User: How does this antibody Fv sit on its target, a bacterial KfrB domain-containing protein?

Target: MKQRVLVMNGQRLLQNEQGGQWATSKVDKAGVIKPGIYDIYLAGDADKAKTYAGVIVHADGVSVYQQVGKTLIKHAASDFAKVPGTGIDTSVSYEDGQAHSSSASVKQGRKLSR

Starting design: VH: EVQLVESGGGLVQPGRSLRLSCTASGFTFSNYTMSWVRQAPGKGLEWVAEIYDKDDNYHTEYAESVKGRFTISRDDSKSIVYLQMNSLRTEDTALYYCTRAPFGSGDVGEDDDDNKDVWGKGTTVTVSS VL: DIQMTQSPSSVSASVGDRVTITCRASQSIDELLNWYQQKPGKAPKLLIYAASFLQSGVPSRFSGSGSGTDFTLTISSLQPEDFASYFCQQGGKYPSTFGGGTKVEME

Here is the predicted structure of the unmutated complex.
């Protein structure tokens, strides 16, 4: 089952695709996520040798999805002692296979025109 | 059942202020992003301002034409959205609609009234010398 | 600000016609475009959100497509109640902006 996140009107829509049709199953806060469509079903697995900075666009009990530039990165939720919050700018790095996150967001409101 | 009612419009001189109110009923107001959209006589639509729900700390956004002059706010305990309009100009003359975003926070249910946009009838603001 | 150029400004059509309305954004908005219908003396109502999602209660003769900068609203078989003005709105970047509108009139 393919999933994506649509952010519009200050809301984050979790959408599932079935039979070629997308349907919204849940609506949550957008946080600092820019309006857009985030195809989390296409996210690439994290390279644990790297540090990733970007907003968490979705998290479930299995995966944490992070927008890094134009790329979506999938982290395993089990790699975190505490899963980072959705809609928060986050830095993720790995040590001995364990993910460490920190919120570095000091942003004020949405970033338009960037 | 689901309803938005705007009030506070009127005739004012340029440079004066008005405060618009939008009273909401029939839905869980605190779950929704709220906006103001205006329409000048015989013209198209112009998005004016938007305010997010509590979970996004009531984040606000404004059209460039009103930024610095208008302030959107909300009172969830009274289910009211406000638009404070300062330094009014003749080009602010319009019918002002209060609107509700098409989805509220939470699981998407079967109730169509919770999953569509809602508009009031609008309140008229006329800025004229 | 992102300018939305909507065309045509008006179209004369008959019941049963296929009507196509286009909207062009001055820069990419991905798929974050809404379509509204407005009848005289009434508030607008949302028909389609995010380019292609039909709003609840909207007849299936309405459809939307497009991504990036070019978007289309299609009415597959015009009905008497479809004579109205139609507006696109981008929600991809603040400030949100509307197109100039398209009036669909009875021929």
């Amino acid at each position: 089952m393919k999933q994506r996140v649509l952010v519009m009107n200050g809301q984050r829509l979790l959408q599932n695709e079935q039979g070629g049709q997308w349907a919204t199953s849940k609506v949550d806060k957008a946080g600092v996520i820019k309006p857009g469509i985030y195809d989390i079903y296409l996210a690439g697995d994290a390279d644990k040798a790297k540090t990733y900075a970007g907003v968490i666009v979705h998290a479930d009990g299995v995966s944490v999805y992070q927008q890094v530039g134009k790329t979506l990165i999938k982290h395993a939720a089990s790699d975190f002692a505490k899963v980072p919050g959705t809609g928060i700018d986050t830095s993720v790095s790995y040590e001995d296979g364990q993910a460490h996150s920190s919120s570095a967001s000091v942003k004020q409101g949405r970033k338009l025109s960037r | 059942e689901v309803q938005l009612v705007e009030s506070g419009g009127g005739l004012v001189q340029p440079g004066r202020s008005l405060r618009l109110s939008c009273t909401a009923s029939g839905f869980t107001f605190s779950n929704y992003t709220m906006s103001w959209v205006r329409q000048a006589p015989g013209k198209g639509l112009e998005w004016v301002a938007e305010i997010y729900d509590k979970d996004d700390n009531y984040h606000t956004e404004y059209a460039e034409s009103v930024k610095g002059r208008f302030t959107i706010s909300r009172d969830d305990s009274k289910s009211i959205v406000y638009l404070q309009m300062n330094s009014l100009r003749t080009e602010d003359t319009a019918l002002y609609y209060c609107t509700r975003a098409p989805f509220g926070s939470g699981d998407v249910g079967e109730d169509d009234d919770d999953n569509k946009d809602v508009w009031g009838k609008g309140t008229t603001v006329t800025v004229s010398s | 600000d992102i300018q939305m150029t909507q065309s045509p400004s008006s179209v004369s059509a008959s019941v049963g016609d296929r009507v196509t309305i286009t909207c062009r954004a001055s820069q990419s908005i991905d798929e974050l475009l809404n379509w509204y219908q407005q009848k005289p003396g009434k508030a607008p109502k949302l028909l389609i959100y995010a380019a292609s999602f039909l709003q609840s209660g909207v007849p299936s003769r309405f459809s939307g497509s497009g991504s990036g900068t070019d978007f289309t609203l299609t009415i597959s078989s015009l009905q008497p109640e479809d004579f109205a003005s139609y507006f696109c709105q981008q929600g991809g970047k603040y400030p949100s902006t509307f197109g100039g509108g398209t009036k669909v009139e009875m021929e």

Model: The structures and binding effects are computed, not measured, and may be mistaken. Numbering is sequential along each chain.

In CDR-H3, VH G106 and V108 pair backbone to backbone with target strand residues V27 and S25, while VH F103 rests on target L13 and V27. VH T33, Y52, D55 and D56 meet target N9, G10 and K29 to G31. VL L32 covers target L6, M8, P35 and G36, and VL F53 lies against target R4, Q15 and W22. This design is the initial reference.

User: What's the verdict on VL G91D?

Model: Unfavourable, with weaker predicted binding. The CDR-L3 glycine grazes target M8 and P35, and with aspartate no reliable pose emerges. A charge may be hard to accommodate beside these nonpolar residues.

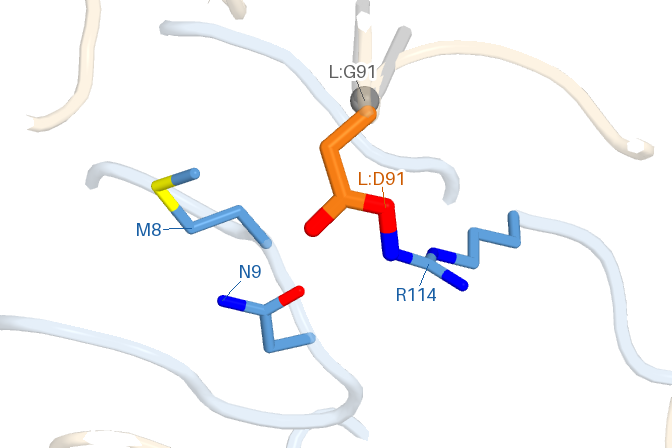
VL G91D near target M8, N9 and R114, with the old residue gray, the new one orange and the target's residues blue. Each close-up shows one of several predicted models, with close polar atoms joined by dashes; the text counts only contacts that most of the models share.

User: Is binding worse or better with VL L32F?

Model: Far worse, as predicted. The CDR-L1 leucine fits against target L6, M8, P35 and G36. The phenylalanine variant cannot be placed confidently, leaving the cause unclear.

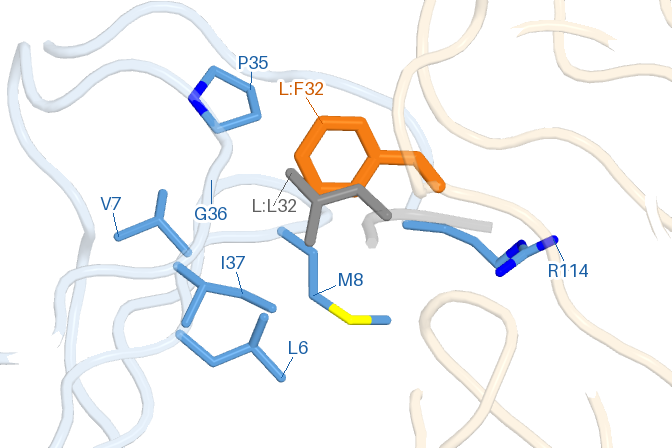
VL L32F near target L6, M8, P35 and G36.

User: Is the VL L32T variant worse at binding than the reference?

Model: Yes, it is predicted to be much worse, and its pose is uncertain. The shorter, more polar threonine probably covers leucine's hydrophobic patch poorly.

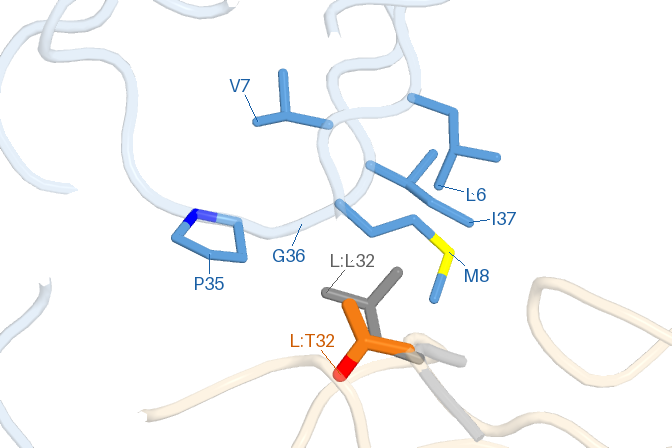
VL L32T near target L6, M8, P35 and G36.

User: Does combining VH Y52R, VH S105V and VL F53N reduce binding?

Model: No, it greatly increases predicted binding, and this variant becomes the reference. In CDR-H2, VH R52 keeps tyrosine's contact with target G10 and adds a hydrogen bond to the target G31 backbone. In CDR-H3, VH V105 rests on target D28, whereas serine only brushes target V27. In CDR-L2, VL N53 trades aromatic packing for a hydrogen bond to target R4. This comparison cannot divide the credit among them.

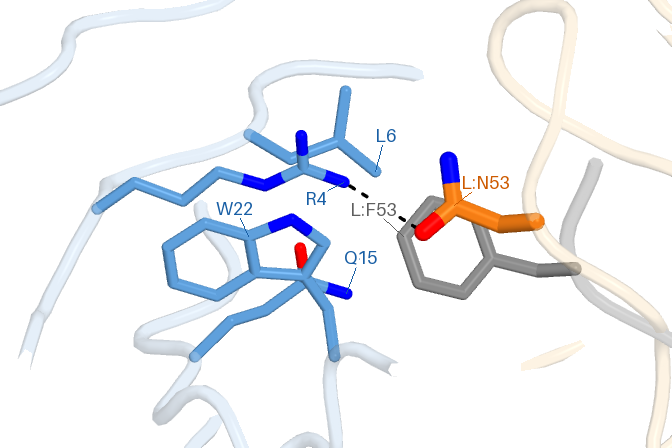
VL F53N near target R4, Q15 and W22.

User: What's the verdict on VL G92L?

Model: Neutral, with predicted binding about unchanged. Leucine leans on target P35, which this CDR-L3 glycine hardly reaches. Elsewhere, salt bridges to target K29 form while VH R52 loses its hydrogen bond, so gains and losses may cancel. Glycine stays.

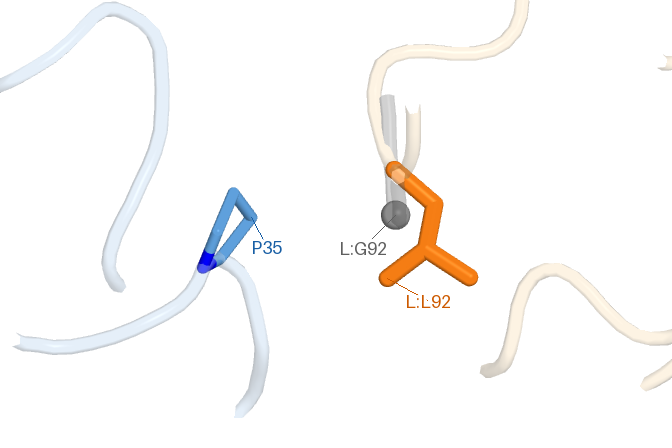
VL G92L beside target P35.

User: Is binding worse or better with VL G92H?

Model: Better, by prediction, and histidine joins the reference. It turns glycine's faint contact with target P35 into a hydrogen bond to that residue's backbone. Since leucine brings no net gain, the polar bond plausibly matters more than bulk.

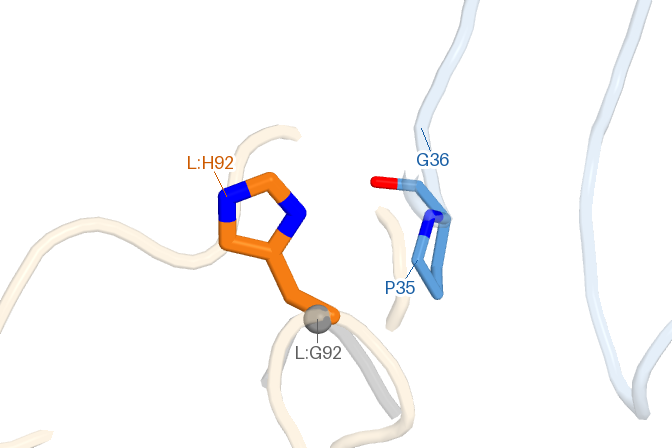
VL G92H beside target P35 and G36.

User: Is the VH V105S variant worse at binding than the reference?

Model: Yes, the predicted loss is large. Serine gives up valine's packing against target D28 and only skims target Q11, V27 and K29, while VH R52 loses its hydrogen bond. This reversal isolates one of the three combined replacements and supports a contribution from valine.

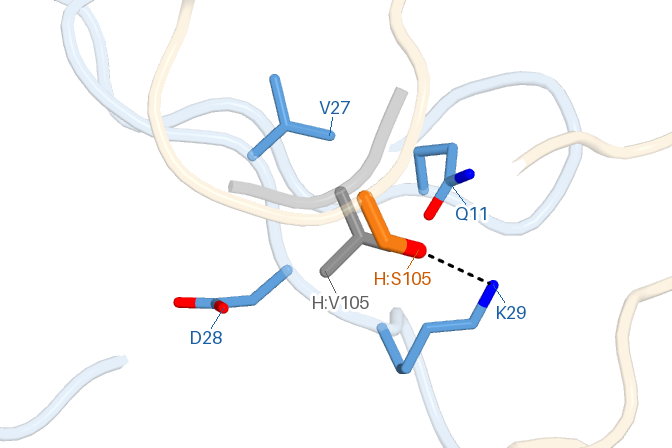
VH V105S near target Q11, V27, D28 and K29.

User: Does combining VH G106V, VL L32Q and VL N53V reduce binding?

Model: Yes, predicted binding falls sharply, with no dependable pose. In the reference, VH G106 pairs with target V27, VL L32 contacts target L6, G36 and I37, and VL N53 hydrogen-bonds to target R4 and the W22 backbone. Crowded backbone pairing, polarity on a hydrophobic patch or lost hydrogen bonds could each be responsible.

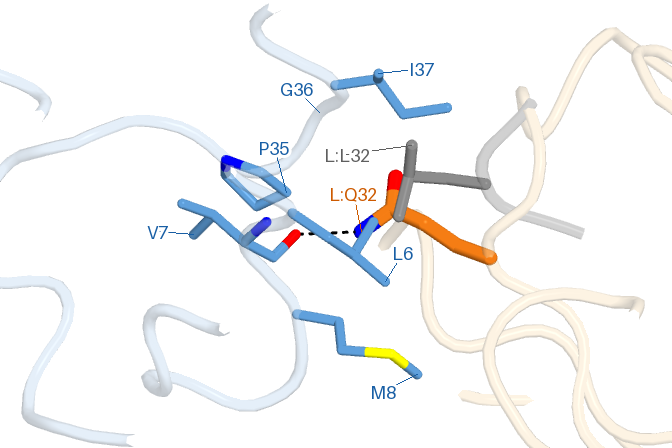
VL L32Q near target L6, G36 and I37.

User: What's the verdict on VL L32F in the current reference?

Model: Neutral. Computed binding is about the same, so leucine stays. The pose shifts, and phenylalanine meets target M8 and P35 instead of L6, G36 and I37. VH E50 gains a salt bridge to target R114, while VH T33 loses target N9. Given its large predicted cost in the starting design, this replacement seems to depend on the rest of the binder.

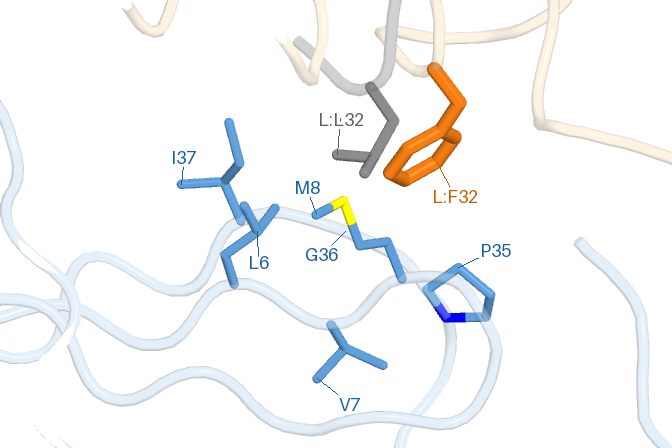
VL L32F near target L6, M8, P35 and I37.

User: Is binding worse or better with VH D56T?

Model: Neither, in the prediction, and aspartate stays. This CDR-H2 aspartate contacts target K29 and hydrogen-bonds to the target A30 and G31 backbone, whereas threonine merely grazes G31. A new salt bridge from VH D53 to target K29 may compensate.

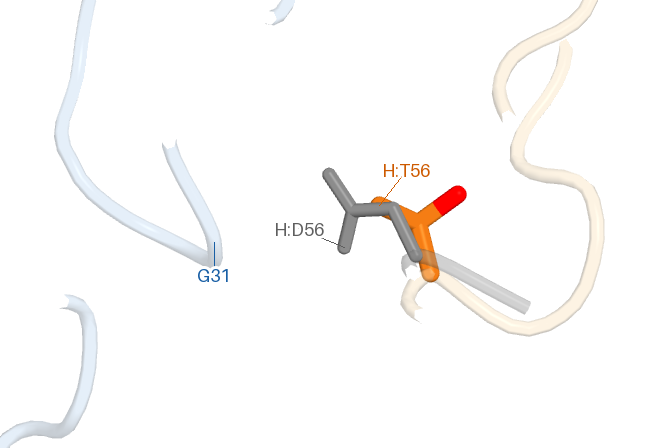
VH D56T beside target G31, with the old binder laid onto the new pose.

User: Is the VH F103R variant worse at binding than the reference?

Model: Yes, it is modelled as far worse. Phenylalanine nestles among target M8, L13, T24 and V27, with its backbone bonded to target Q11. Arginine lies against target K29 instead, and the pose moves. That mostly nonpolar surface probably suits a ring much better than a charge.

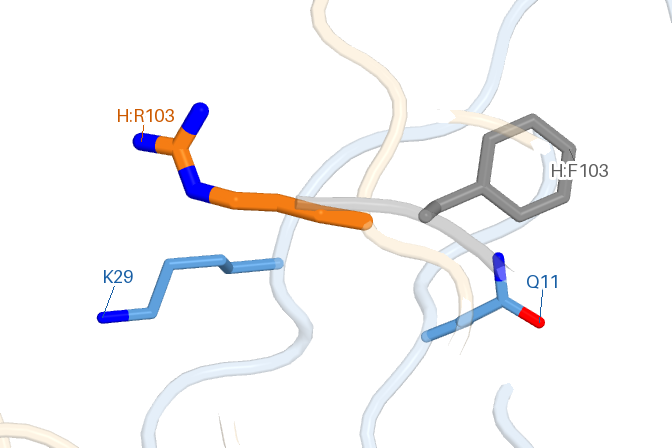
VH F103R near target Q11 and K29, with the old binder laid onto the new pose.

User: Does VH D107G reduce binding?

Model: Yes, it reduces predicted binding. The CDR-H3 aspartate forms a salt bridge with target K26, while glycine scarcely reaches target K26 and V27. Losing the charge pair is a likely cause, and glycine may also loosen the loop.

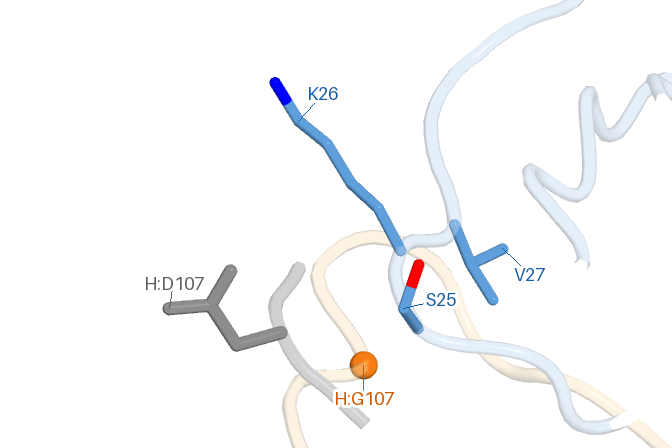
VH D107G near target S25, K26 and V27.

User: What's the verdict on VH V105F?

Model: Unfavourable, with much weaker predicted binding. The ring extends valine's contact with target D28 to V27 and K29, but VH T33, R52 and D55 each lose an interaction. Extra local packing may come at the expense of the surrounding fit.

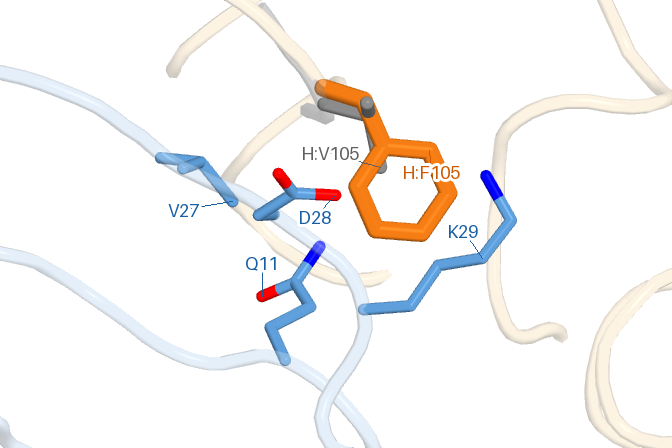
VH V105F near target V27, D28 and K29.

User: Is binding worse or better with VH R52T?

Model: Much worse, by prediction. Arginine lies on target G10 and bonds to the target G31 backbone, whereas threonine makes no lasting target contact. It is probably too short to span the gap.

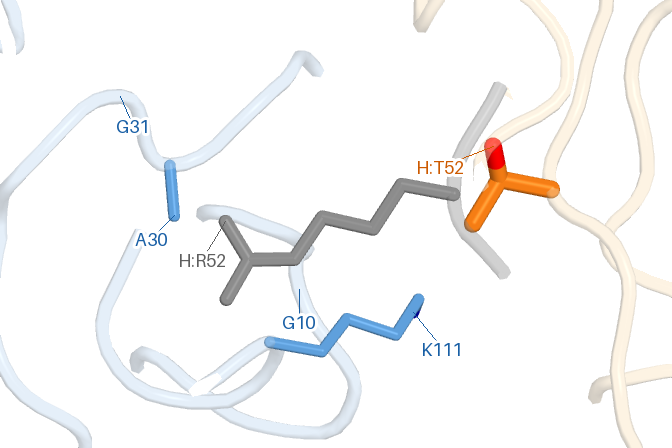
VH R52T near target G10, A30 and G31.

User: Is the VH V105K variant worse at binding than the reference?

Model: No, it is predicted to be better and becomes the reference. Lysine gives up valine's packing against target D28 and only brushes target Q11 and V27, so its contacts do not explain the gain. Its positive charge might ease repulsion between VH D55 and target D28, which now lie close together.

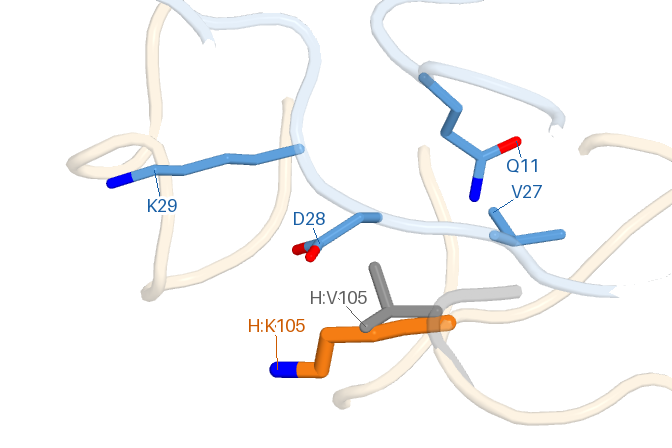
VH V105K near target Q11, V27 and D28.

User: Does VL E31M reduce binding?

Model: No, predicted binding holds, and glutamate stays. Both residues at this CDR-L1 position rest on target I37, but methionine loses the salt bridge to target R4. A new hydrogen bond from the VL S52 backbone to target Q21 may offset that.

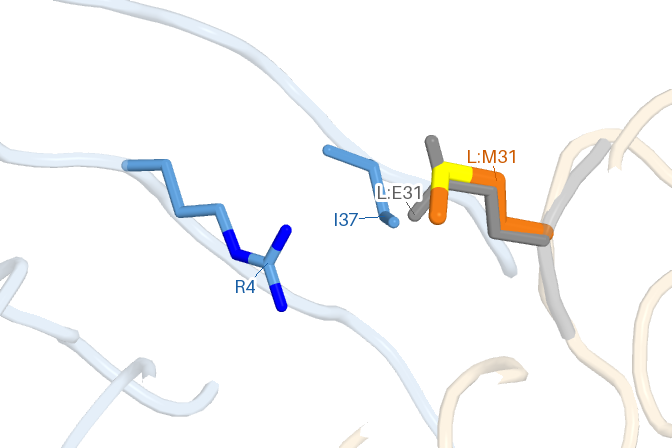
VL E31M near target R4 and I37.

User: What's the verdict on VH Y32F, VH A101V and VL N53L together?

Model: Unfavourable, with far weaker predicted binding. VH F32, in CDR-H1, loses tyrosine's faint contact with target Q11. VH V101, in CDR-H3, meets target N9 as alanine does. VL L53 leans on target W22 but lacks asparagine's hydrogen bonds, and VH T33 and R52 lose theirs too. These polar losses may explain the drop, though no single replacement can be blamed.

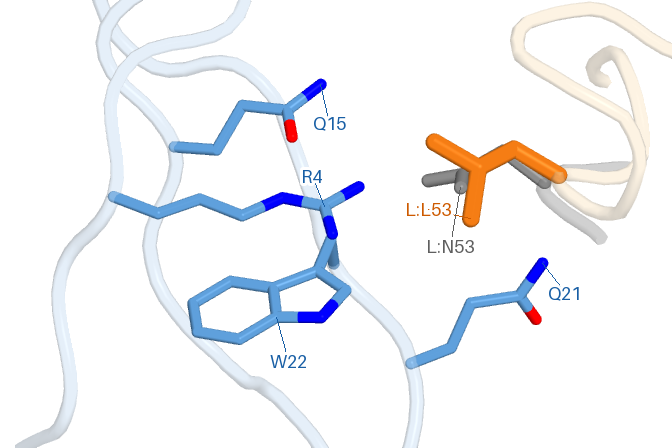
VL N53L near target R4, Q15, Q21 and W22.

User: Which design ranks best overall?

Model: The one carrying VH Y52R, VH S105K, VL F53N and VL G92H relative to the start. It is predicted to bind far better than the starting design, with a confidently modelled interface.

Final design: VH: EVQLVESGGGLVQPGRSLRLSCTASGFTFSNYTMSWVRQAPGKGLEWVAEIRDKDDNYHTEYAESVKGRFTISRDDSKSIVYLQMNSLRTEDTALYYCTRAPFGKGDVGEDDDDNKDVWGKGTTVTVSS VL: DIQMTQSPSSVSASVGDRVTITCRASQSIDELLNWYQQKPGKAPKLLIYAASNLQSGVPSRFSGSGSGTDFTLTISSLQPEDFASYFCQQGHKYPSTFGGGTKVEME

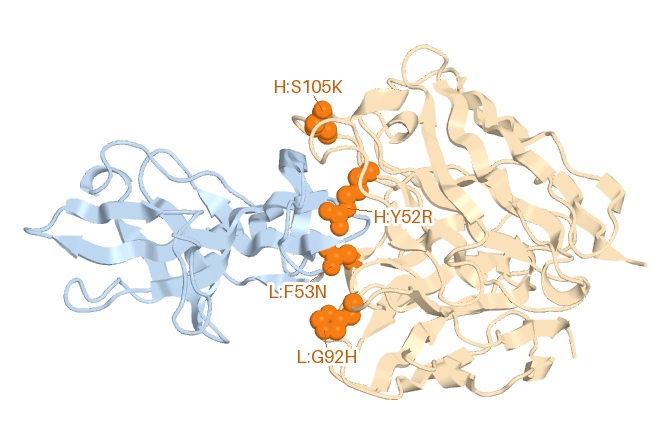
The final complex, with the target pale blue, the binder pale orange and the side chains that differ from the start as orange spheres.

User: What does this target want from a binder?

Model: The predictions favour a hydrophobic centre, with VH F103 on target M8, L13 and V27 and VL L32 on the patch around target L6. Alongside it, VH G106 and V108 pair with the target strand, and an acidic VH D107 meets target K26.

Around that centre they favour polar side chains that reach the target backbone: a long VH R52 to G31, VL H92 to P35 and, though never tested alone, VL N53 to W22. At VH 105, lysine ranks above valine, with serine and phenylalanine far behind.

They disfavour arginine at VH 103, threonine at VH 52 or VL 32, glycine at VH 107 and aspartate at VL 91. VH D56T and VL E31M are tolerated, while phenylalanine at VL 32 is tolerated in only one of the two backgrounds tried.